# Shaping a nanobody against the toxin RelE

The target was RelE from Erysipelotrichales, a member of a bacterial toxin family, and the sequence used may cover only one domain. Its binding site spanned strand and helix surfaces, with a hydrophobic patch bordered by charged side chains.

Target sequence: MNWDYVLTEEAKKDFKKMDGTQKQIVLAMLEKLRINPLPKFKGGYGIPLGNDTTTGNLSTYLKLKARGFGIRIVYELIEEDGISKVIVIGMREDKKVYKQAVKRIRQQKAD

Starting nanobody: DVQLVESGGGLVQPGGSLRLSCAASESKSLRGTMAWYRQGPGEQRELVAVIFLGSDAWYADSVKGRFTISRDNAKNMVYLLMSNLRPEDTAVYYCNRPSNAPWGQGTQVTVSS

Here is the predicted structure of the unmutated complex.
Amino acid sequence: MNWDYVLTEEAKKDFKKMDGTQKQIVLAMLEKLRINPLPKFKGGYGIPLGNDTTTGNLSTYLKLKARGFGIRIVYELIEEDGISKVIVIGMREDKKVYKQAVKRIRQQKAD
Amino acid sequence: DVQLVESGGGLVQPGGSLRLSCAASESKSLRGTMAWYRQGPGEQRELVAVIFLGSDAWYADSVKGRFTISRDNAKNMVYLLMSNLRPEDTAVYYCNRPSNAPWGQGTQVTVSS
Repeated sequence: MNWDYVLTEEAKKDFKKMDGTQKQIVLAMLEKLRINPLPKFKGGYGIPLGNDTTTGNLSTYLKLKARGFGIRIVYELIEEDGISKVIVIGMREDKKVYKQAVKRIRQQKAD
Repeated sequence: DVQLVESGGGLVQPGGSLRLSCAASESKSLRGTMAWYRQGPGEQRELVAVIFLGSDAWYADSVKGRFTISRDNAKNMVYLLMSNLRPEDTAVYYCNRPSNAPWGQGTQVTVSS
């Protein structure tokens, strides 16, 4: 399977805000989506998300994390197209990245 | 992993232009995310430009508006077009995939009056 990824416009803005070291870490994390974006239980790098009463429902979405750096990437795997759609790139602090993902997904669906 | 080969560097006057080229030394596709980096004398290697799948690009502030990253999928090449060059652009330039272990030899760009 040839996997690829794309960034939403909001995710591109997230990338632009990061410093040079964070950008390099994020680029390395995103390459995992080219290698294998499947959930970990299917042998991929993706960590499934769920429904959380404080942040909202992400049960069909996945994340990547960079252990030790506090960076998270939330994405949707569109398996039939072999494309991961990157929704948010951010820091894990106070569930902010997951709240942003829920907000962006709701806005995307309203369009 | 893939071995990258950079070319197109040289000596140029301020305000001049150069086009750098990036090739894989094997028949490995460069279609995904590719980046240009540079390392000036006594400096750390820094990210200069990124091209994502398709043609979406990002540029460091120091080169935005002057440099253009591009890709030719038919030739399996990535380019960095550098315009309005300044002495502070003097560096060895490298292309690479993120997380790719080997770095190429790089190509020297020297901007001097």

All structures and outcomes here were computational predictions judged at the interface, not measurements. Residues are numbered sequentially along each chain, not by an antibody scheme.

At the start, the nanobody's Leu47, Val50, Phe52, Trp58 and Pro98 covered the patch around RelE's Phe15 and Leu27. Each candidate was built on the running best and compared with it.

## CDR1 and the target's strand

The first candidate combined T33V in CDR1 with L53R in CDR2 and was expected to leave affinity about the same. Valine, which lacks threonine's hydroxyl, traded a hydrogen bond to RelE's Tyr5 for packing, and its backbone bonded to RelE's Arg34. Arg53 formed a salt bridge with target Asp4, where leucine had only packed. These exchanges brought no net gain, so the starting design stayed.

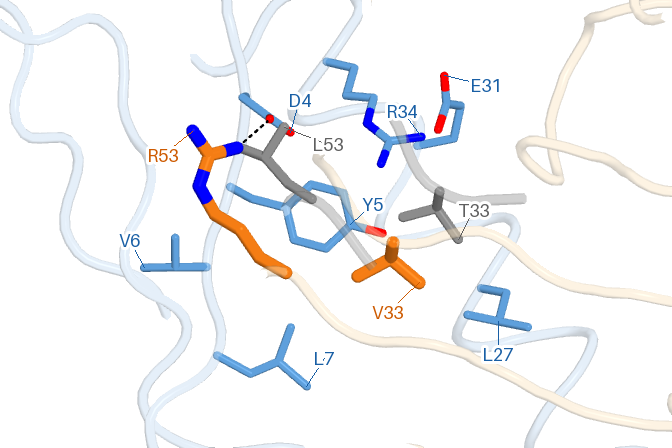
T33V and L53R near RelE's Asp4, Tyr5 and Arg34, with old side chains gray, new ones orange and target residues blue. The close-ups each come from a single predicted structure, whose polar contacts are dashed; the description keeps to bonds found in a majority of the models.

Pairing T33M with S99W in CDR3 was expected to reduce affinity sharply. Thr33 had bonded to target Tyr5, and Ser99 had just grazed target Ala28. The variant could not be placed reliably, perhaps because one or both larger side chains crowded the interface.

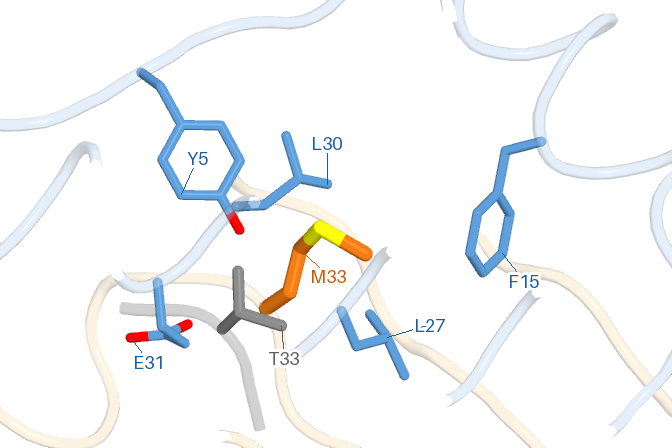
T33M beside RelE's Tyr5, Phe15 and Leu27.

R31K with T33V was also expected to reduce affinity greatly. Arg31 had made a salt bridge with RelE's Asp4, so two polar links to the strand were altered at once. Lysine keeps the charge but has less reach than arginine, though no dependable structure emerged to show whether that mattered.

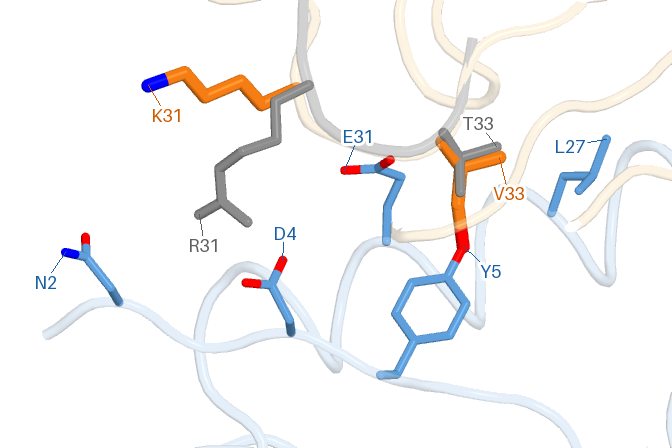
R31K and T33V near RelE's Asp4 and Tyr5.

## CDR2 and the lysine-rich edge

On its own, D56E was expected to reduce affinity severely. Asp56 had lain against target Lys12 in a salt bridge, whereas the glutamate variant had no clear binding mode. Since the charge was unchanged, the extra methylene probably fitted poorly.

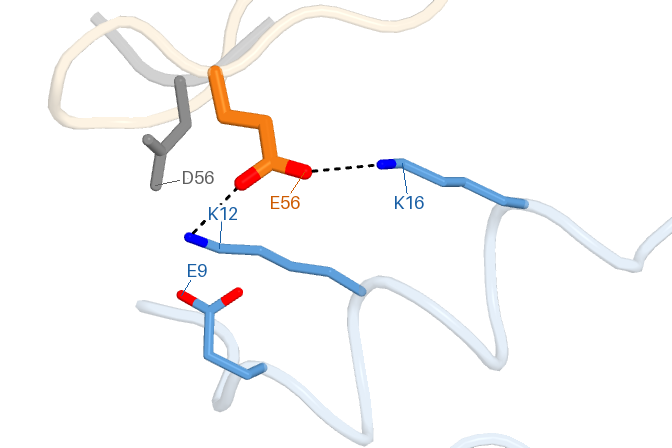
D56E with RelE's Glu9, Lys12 and Lys16.

Little change in affinity was predicted for D56A with W58Y, and neither was kept. Alanine gave up the salt bridge to target Lys12. Trp58 had rested on RelE's Phe15, Lys16 and Lys23; tyrosine kept the first two, packed against Lys12 and hydrogen-bonded to its backbone. That may have offset the lost bridge.

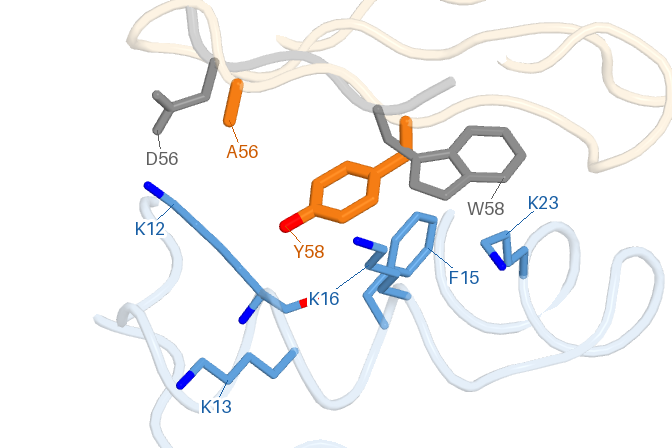
D56A and W58Y beside RelE's Lys12, Phe15, Lys16 and Lys23.

## The loops around the central patch

The CDR1 substitution L30I was expected to leave affinity essentially unchanged and was set aside. Neither isomer made a lasting contact with the target.

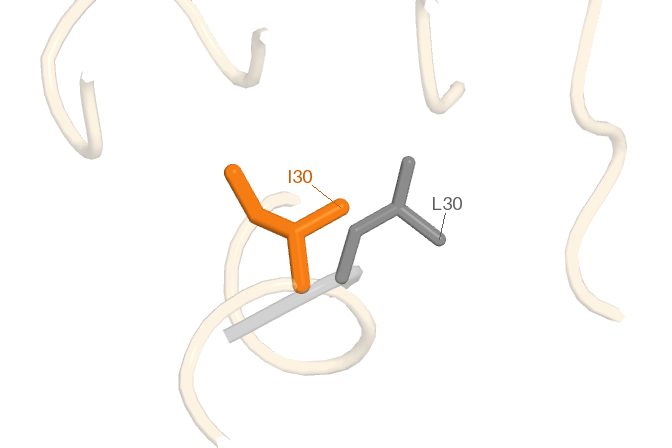
L30I, with no target residue near enough to be drawn.

Together, S55Q in CDR2 and P98S in CDR3 were expected to enhance affinity, and this candidate became the running best. Position 55 had no stable target contact before or after. Pro98 had packed against RelE's Leu27 and Glu31, while serine lay against Leu27 and Ala28. Elsewhere, binder Thr33 gained a backbone hydrogen bond to target Arg34, and framework Tyr37 met target Gln24. Removing proline's rigid ring may have let the loop settle, but neither substitution was tested alone.

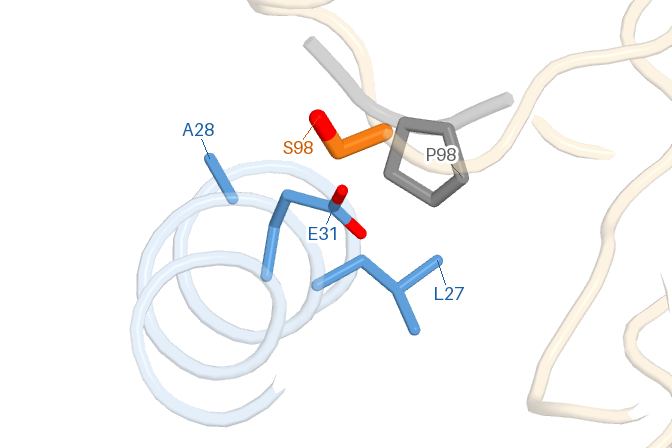
P98S near RelE's Leu27, Ala28 and Glu31.

Adding V50F and S98F was expected to reduce affinity steeply. Val50 in CDR2 had touched target Phe15 and Leu27, and Ser98 had also met that leucine. No trustworthy complex was predicted, suggesting too little room for at least one of the rings.

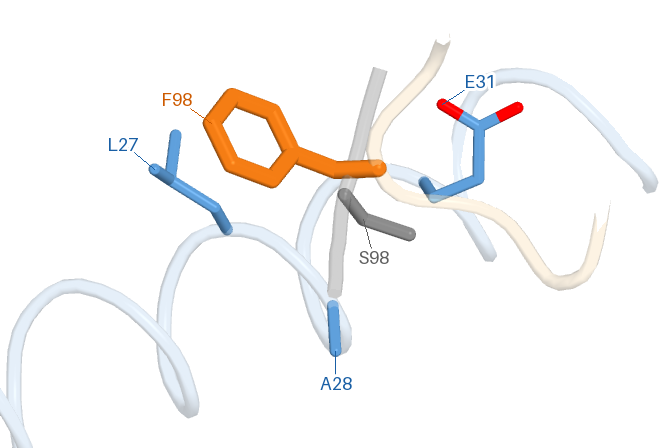
S98F beside RelE's Leu27, Ala28 and Glu31.

## Charged contacts at the rim

R97D, a charge reversal in CDR3, was expected to reduce affinity greatly. Arg97 had packed against RelE's Glu31 and Arg34, forming a salt bridge with the glutamate despite the nearby positive charge. Aspartate left the binding mode unresolved; it would be much shorter and would probably repel that glutamate.

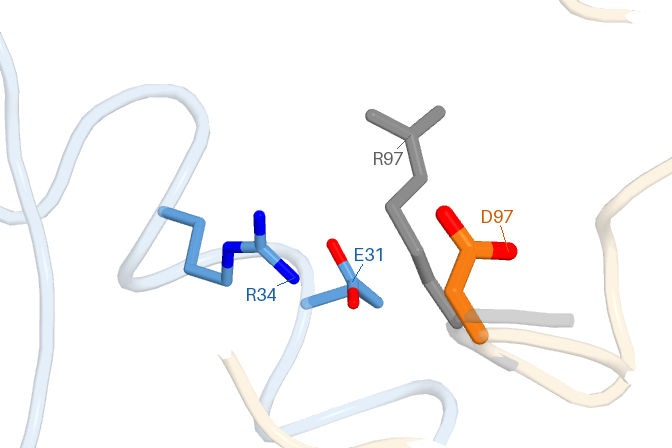
R97D with RelE's Glu31 and Arg34.

With the neutral R97N, a large reduction in affinity was again expected. Asparagine hydrogen-bonded to target Glu31 but lost the salt bridge and packing, and binder Ser98 left target Leu27. Arginine's reach and charge apparently outweighed any repulsion from RelE's Arg34.

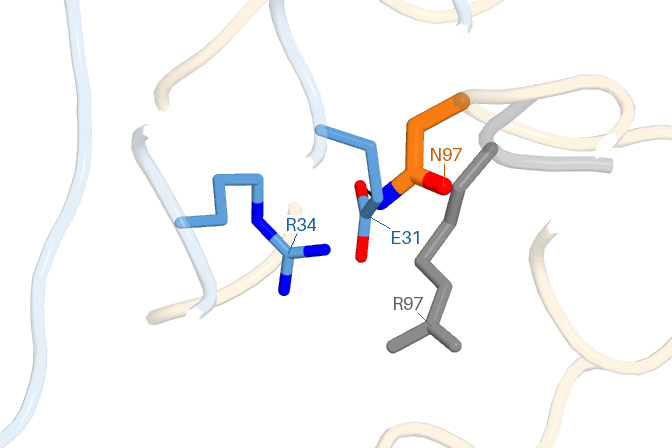
R97N with RelE's Glu31 and Arg34.

The CDR2 pair L53E and D56K was expected to reduce affinity markedly. Leu53 had packed against target Val6, and Asp56 had paired with target Lys12. The variant's placement was uncertain, but like charges offer a plausible reason: Glu53 would lie near RelE's Asp4, and Lys56 near its Lys12.

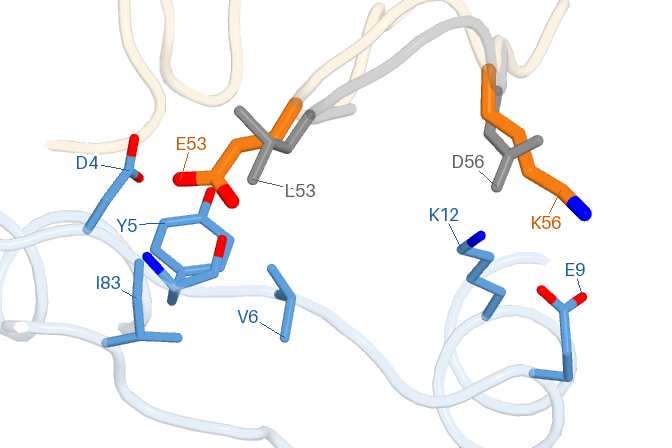
L53E and D56K laid onto the earlier design's pose, near RelE's Asp4, Val6, Glu9 and Lys12.

For G32D in CDR1, predicted affinity held about level, and glycine was retained. Glycine had only brushed RelE's Asp4 and Arg34. Aspartate formed a salt bridge with that arginine but sat close to the negative Asp4, and binder Thr33 lost its backbone bond. Gains and costs seemed to cancel.

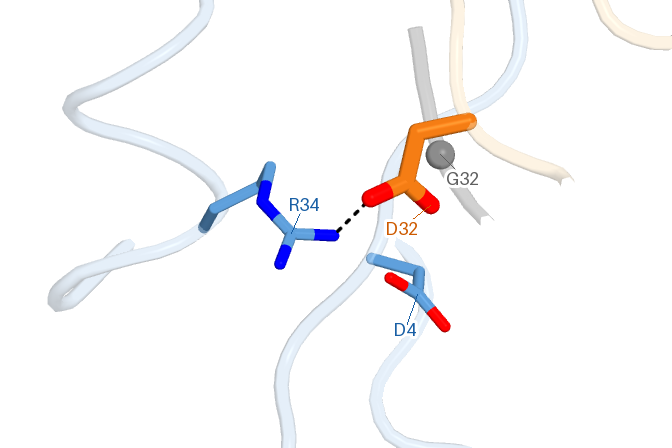
G32D with RelE's Asp4 and Arg34.

## Where strand and helices meet

F52M in CDR2 was expected to reduce affinity. Phenylalanine had packed against RelE's Leu7 and Phe15, whereas methionine met Tyr5 and Phe15. The nanobody shifted, gaining hydrogen bonds to target Asp4 but losing framework contacts with target Lys23 and Gln24. The rigid ring probably seated the binder better than a flexible chain did.

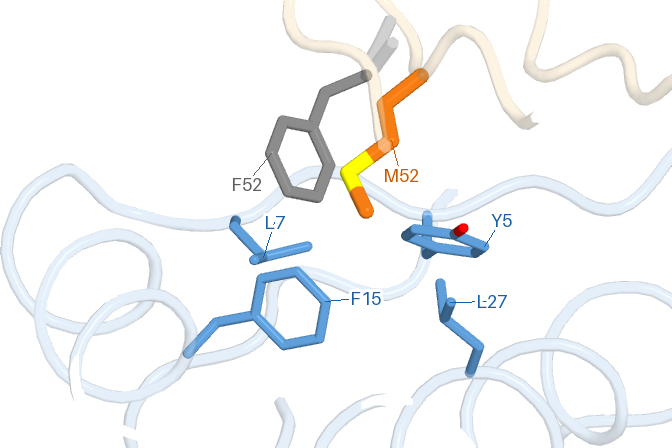
F52M among RelE's Tyr5, Leu7, Phe15 and Leu27.

Tried alone, T33V was expected to enhance affinity, and it joined the running best. Threonine's hydrogen bond to target Tyr5 gave way to one from the binder's backbone, and valine packed against target Leu27 as well as Tyr5. The backbones of binder Arg31 and Gly32 also bonded to target Asp4. A nonpolar side chain of similar size seemed to suit this spot, although its earlier pairings, made before S55Q and P98S, had shown no benefit.

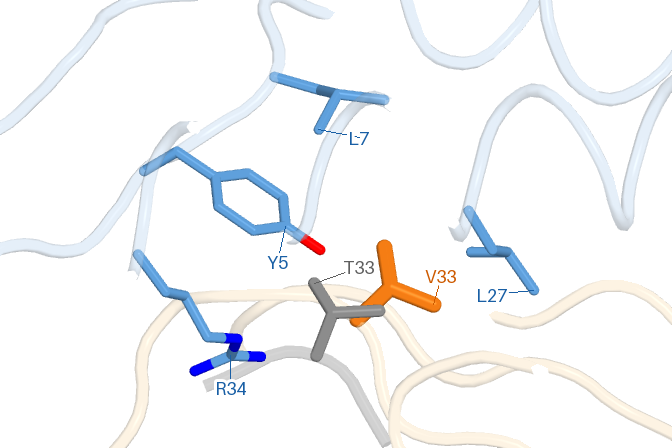
T33V beside RelE's Tyr5, Leu7, Leu27 and Arg34.

A candidate carrying V33W and W58D was expected to reduce affinity heavily. Trp33 hydrogen-bonded to the backbone of target Leu27 but lost valine's packing on target Tyr5. Asp58 replaced tryptophan's packing against RelE's Lys16 and Lys23 with salt bridges. The binder shifted, and the new polar contacts apparently could not repay the disturbed fit.

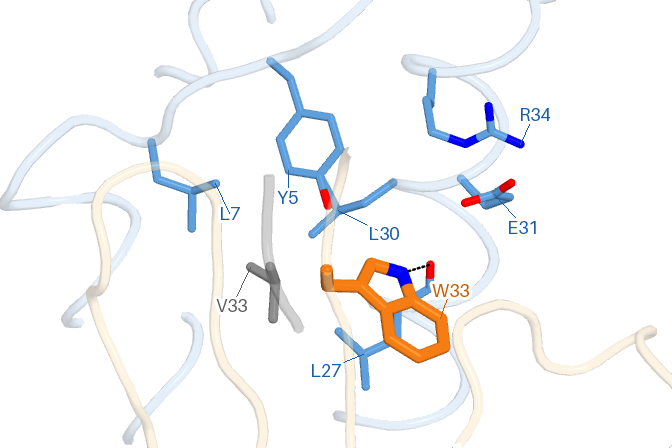
V33W near RelE's Tyr5, Leu27 and Arg34.

Combining R31K with L53R was expected to enhance affinity, giving a new running best. Arg31 had packed against RelE's Val6 and Ile83 and made a backbone bond to its Asp4; lysine held no steady contact. Arg53, however, formed a salt bridge with target Asp4 and packed against target Val6, which leucine had scarcely reached. Binder Asn100 also bonded to the backbone of target Ala28. Arg53 may have taken over the strand contacts, which could explain why R31K had fared badly in a candidate without it.

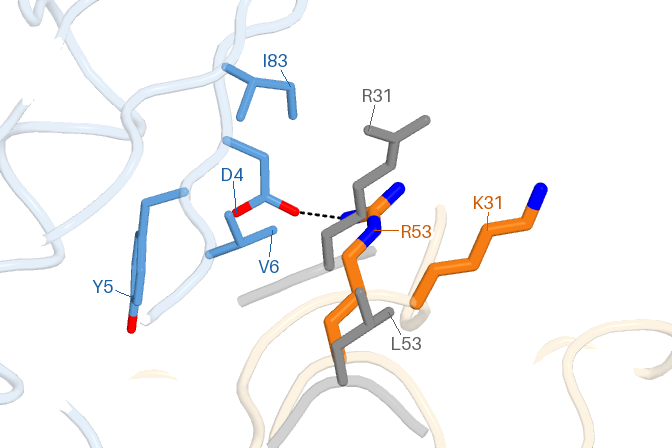
R31K and L53R near RelE's Asp4, Val6 and Ile83.

## What RelE wants from a binder

That candidate was the best overall. It carried R31K, T33V, L53R, S55Q and P98S, had a confidently predicted interface, and was expected to enhance affinity greatly over the start.

Final nanobody: DVQLVESGGGLVQPGGSLRLSCAASESKSLKGVMAWYRQGPGEQRELVAVIFRGQDAWYADSVKGRFTISRDNAKNMVYLLMSNLRPEDTAVYYCNRSSNAPWGQGTQVTVSS

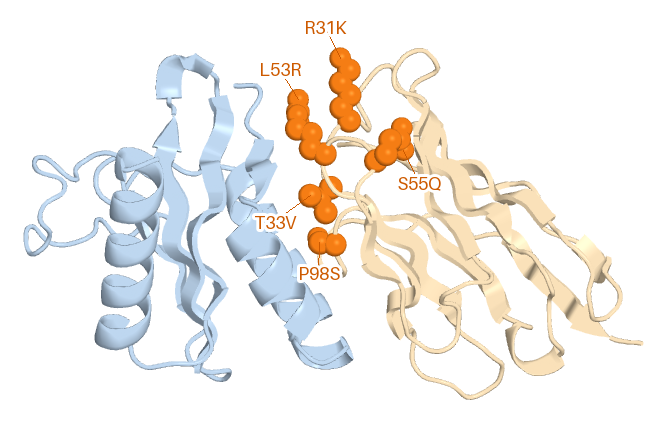
The final complex, with RelE pale blue, the nanobody pale orange and side chains that differ from the start as orange spheres.

At the centre, the predictions favored closely fitted nonpolar packing: a compact valine at binder position 33 against RelE's Tyr5, and Val50 and an aromatic Phe52 against its Phe15. Framework Leu47 and a small residue at 98 covered target Leu27, while an aromatic ring at 58 lay along target Lys16.

At the rim, they favored complementary charges of suitable length: binder Arg97 for target Glu31, Arg53 for target Asp4, and Asp56 for target Lys12, although that last bridge was dispensable alongside W58Y.

They disfavored shortening and neutralizing or reversing Arg97, lengthening Asp56, and replacing Phe52 with methionine. Candidates with bulky residues at 33, 50, 98 or 99 also fared poorly, though those substitutions came only in pairs. New salt bridges alone did not ensure better predicted affinity, and their value appeared to depend on the fit around them.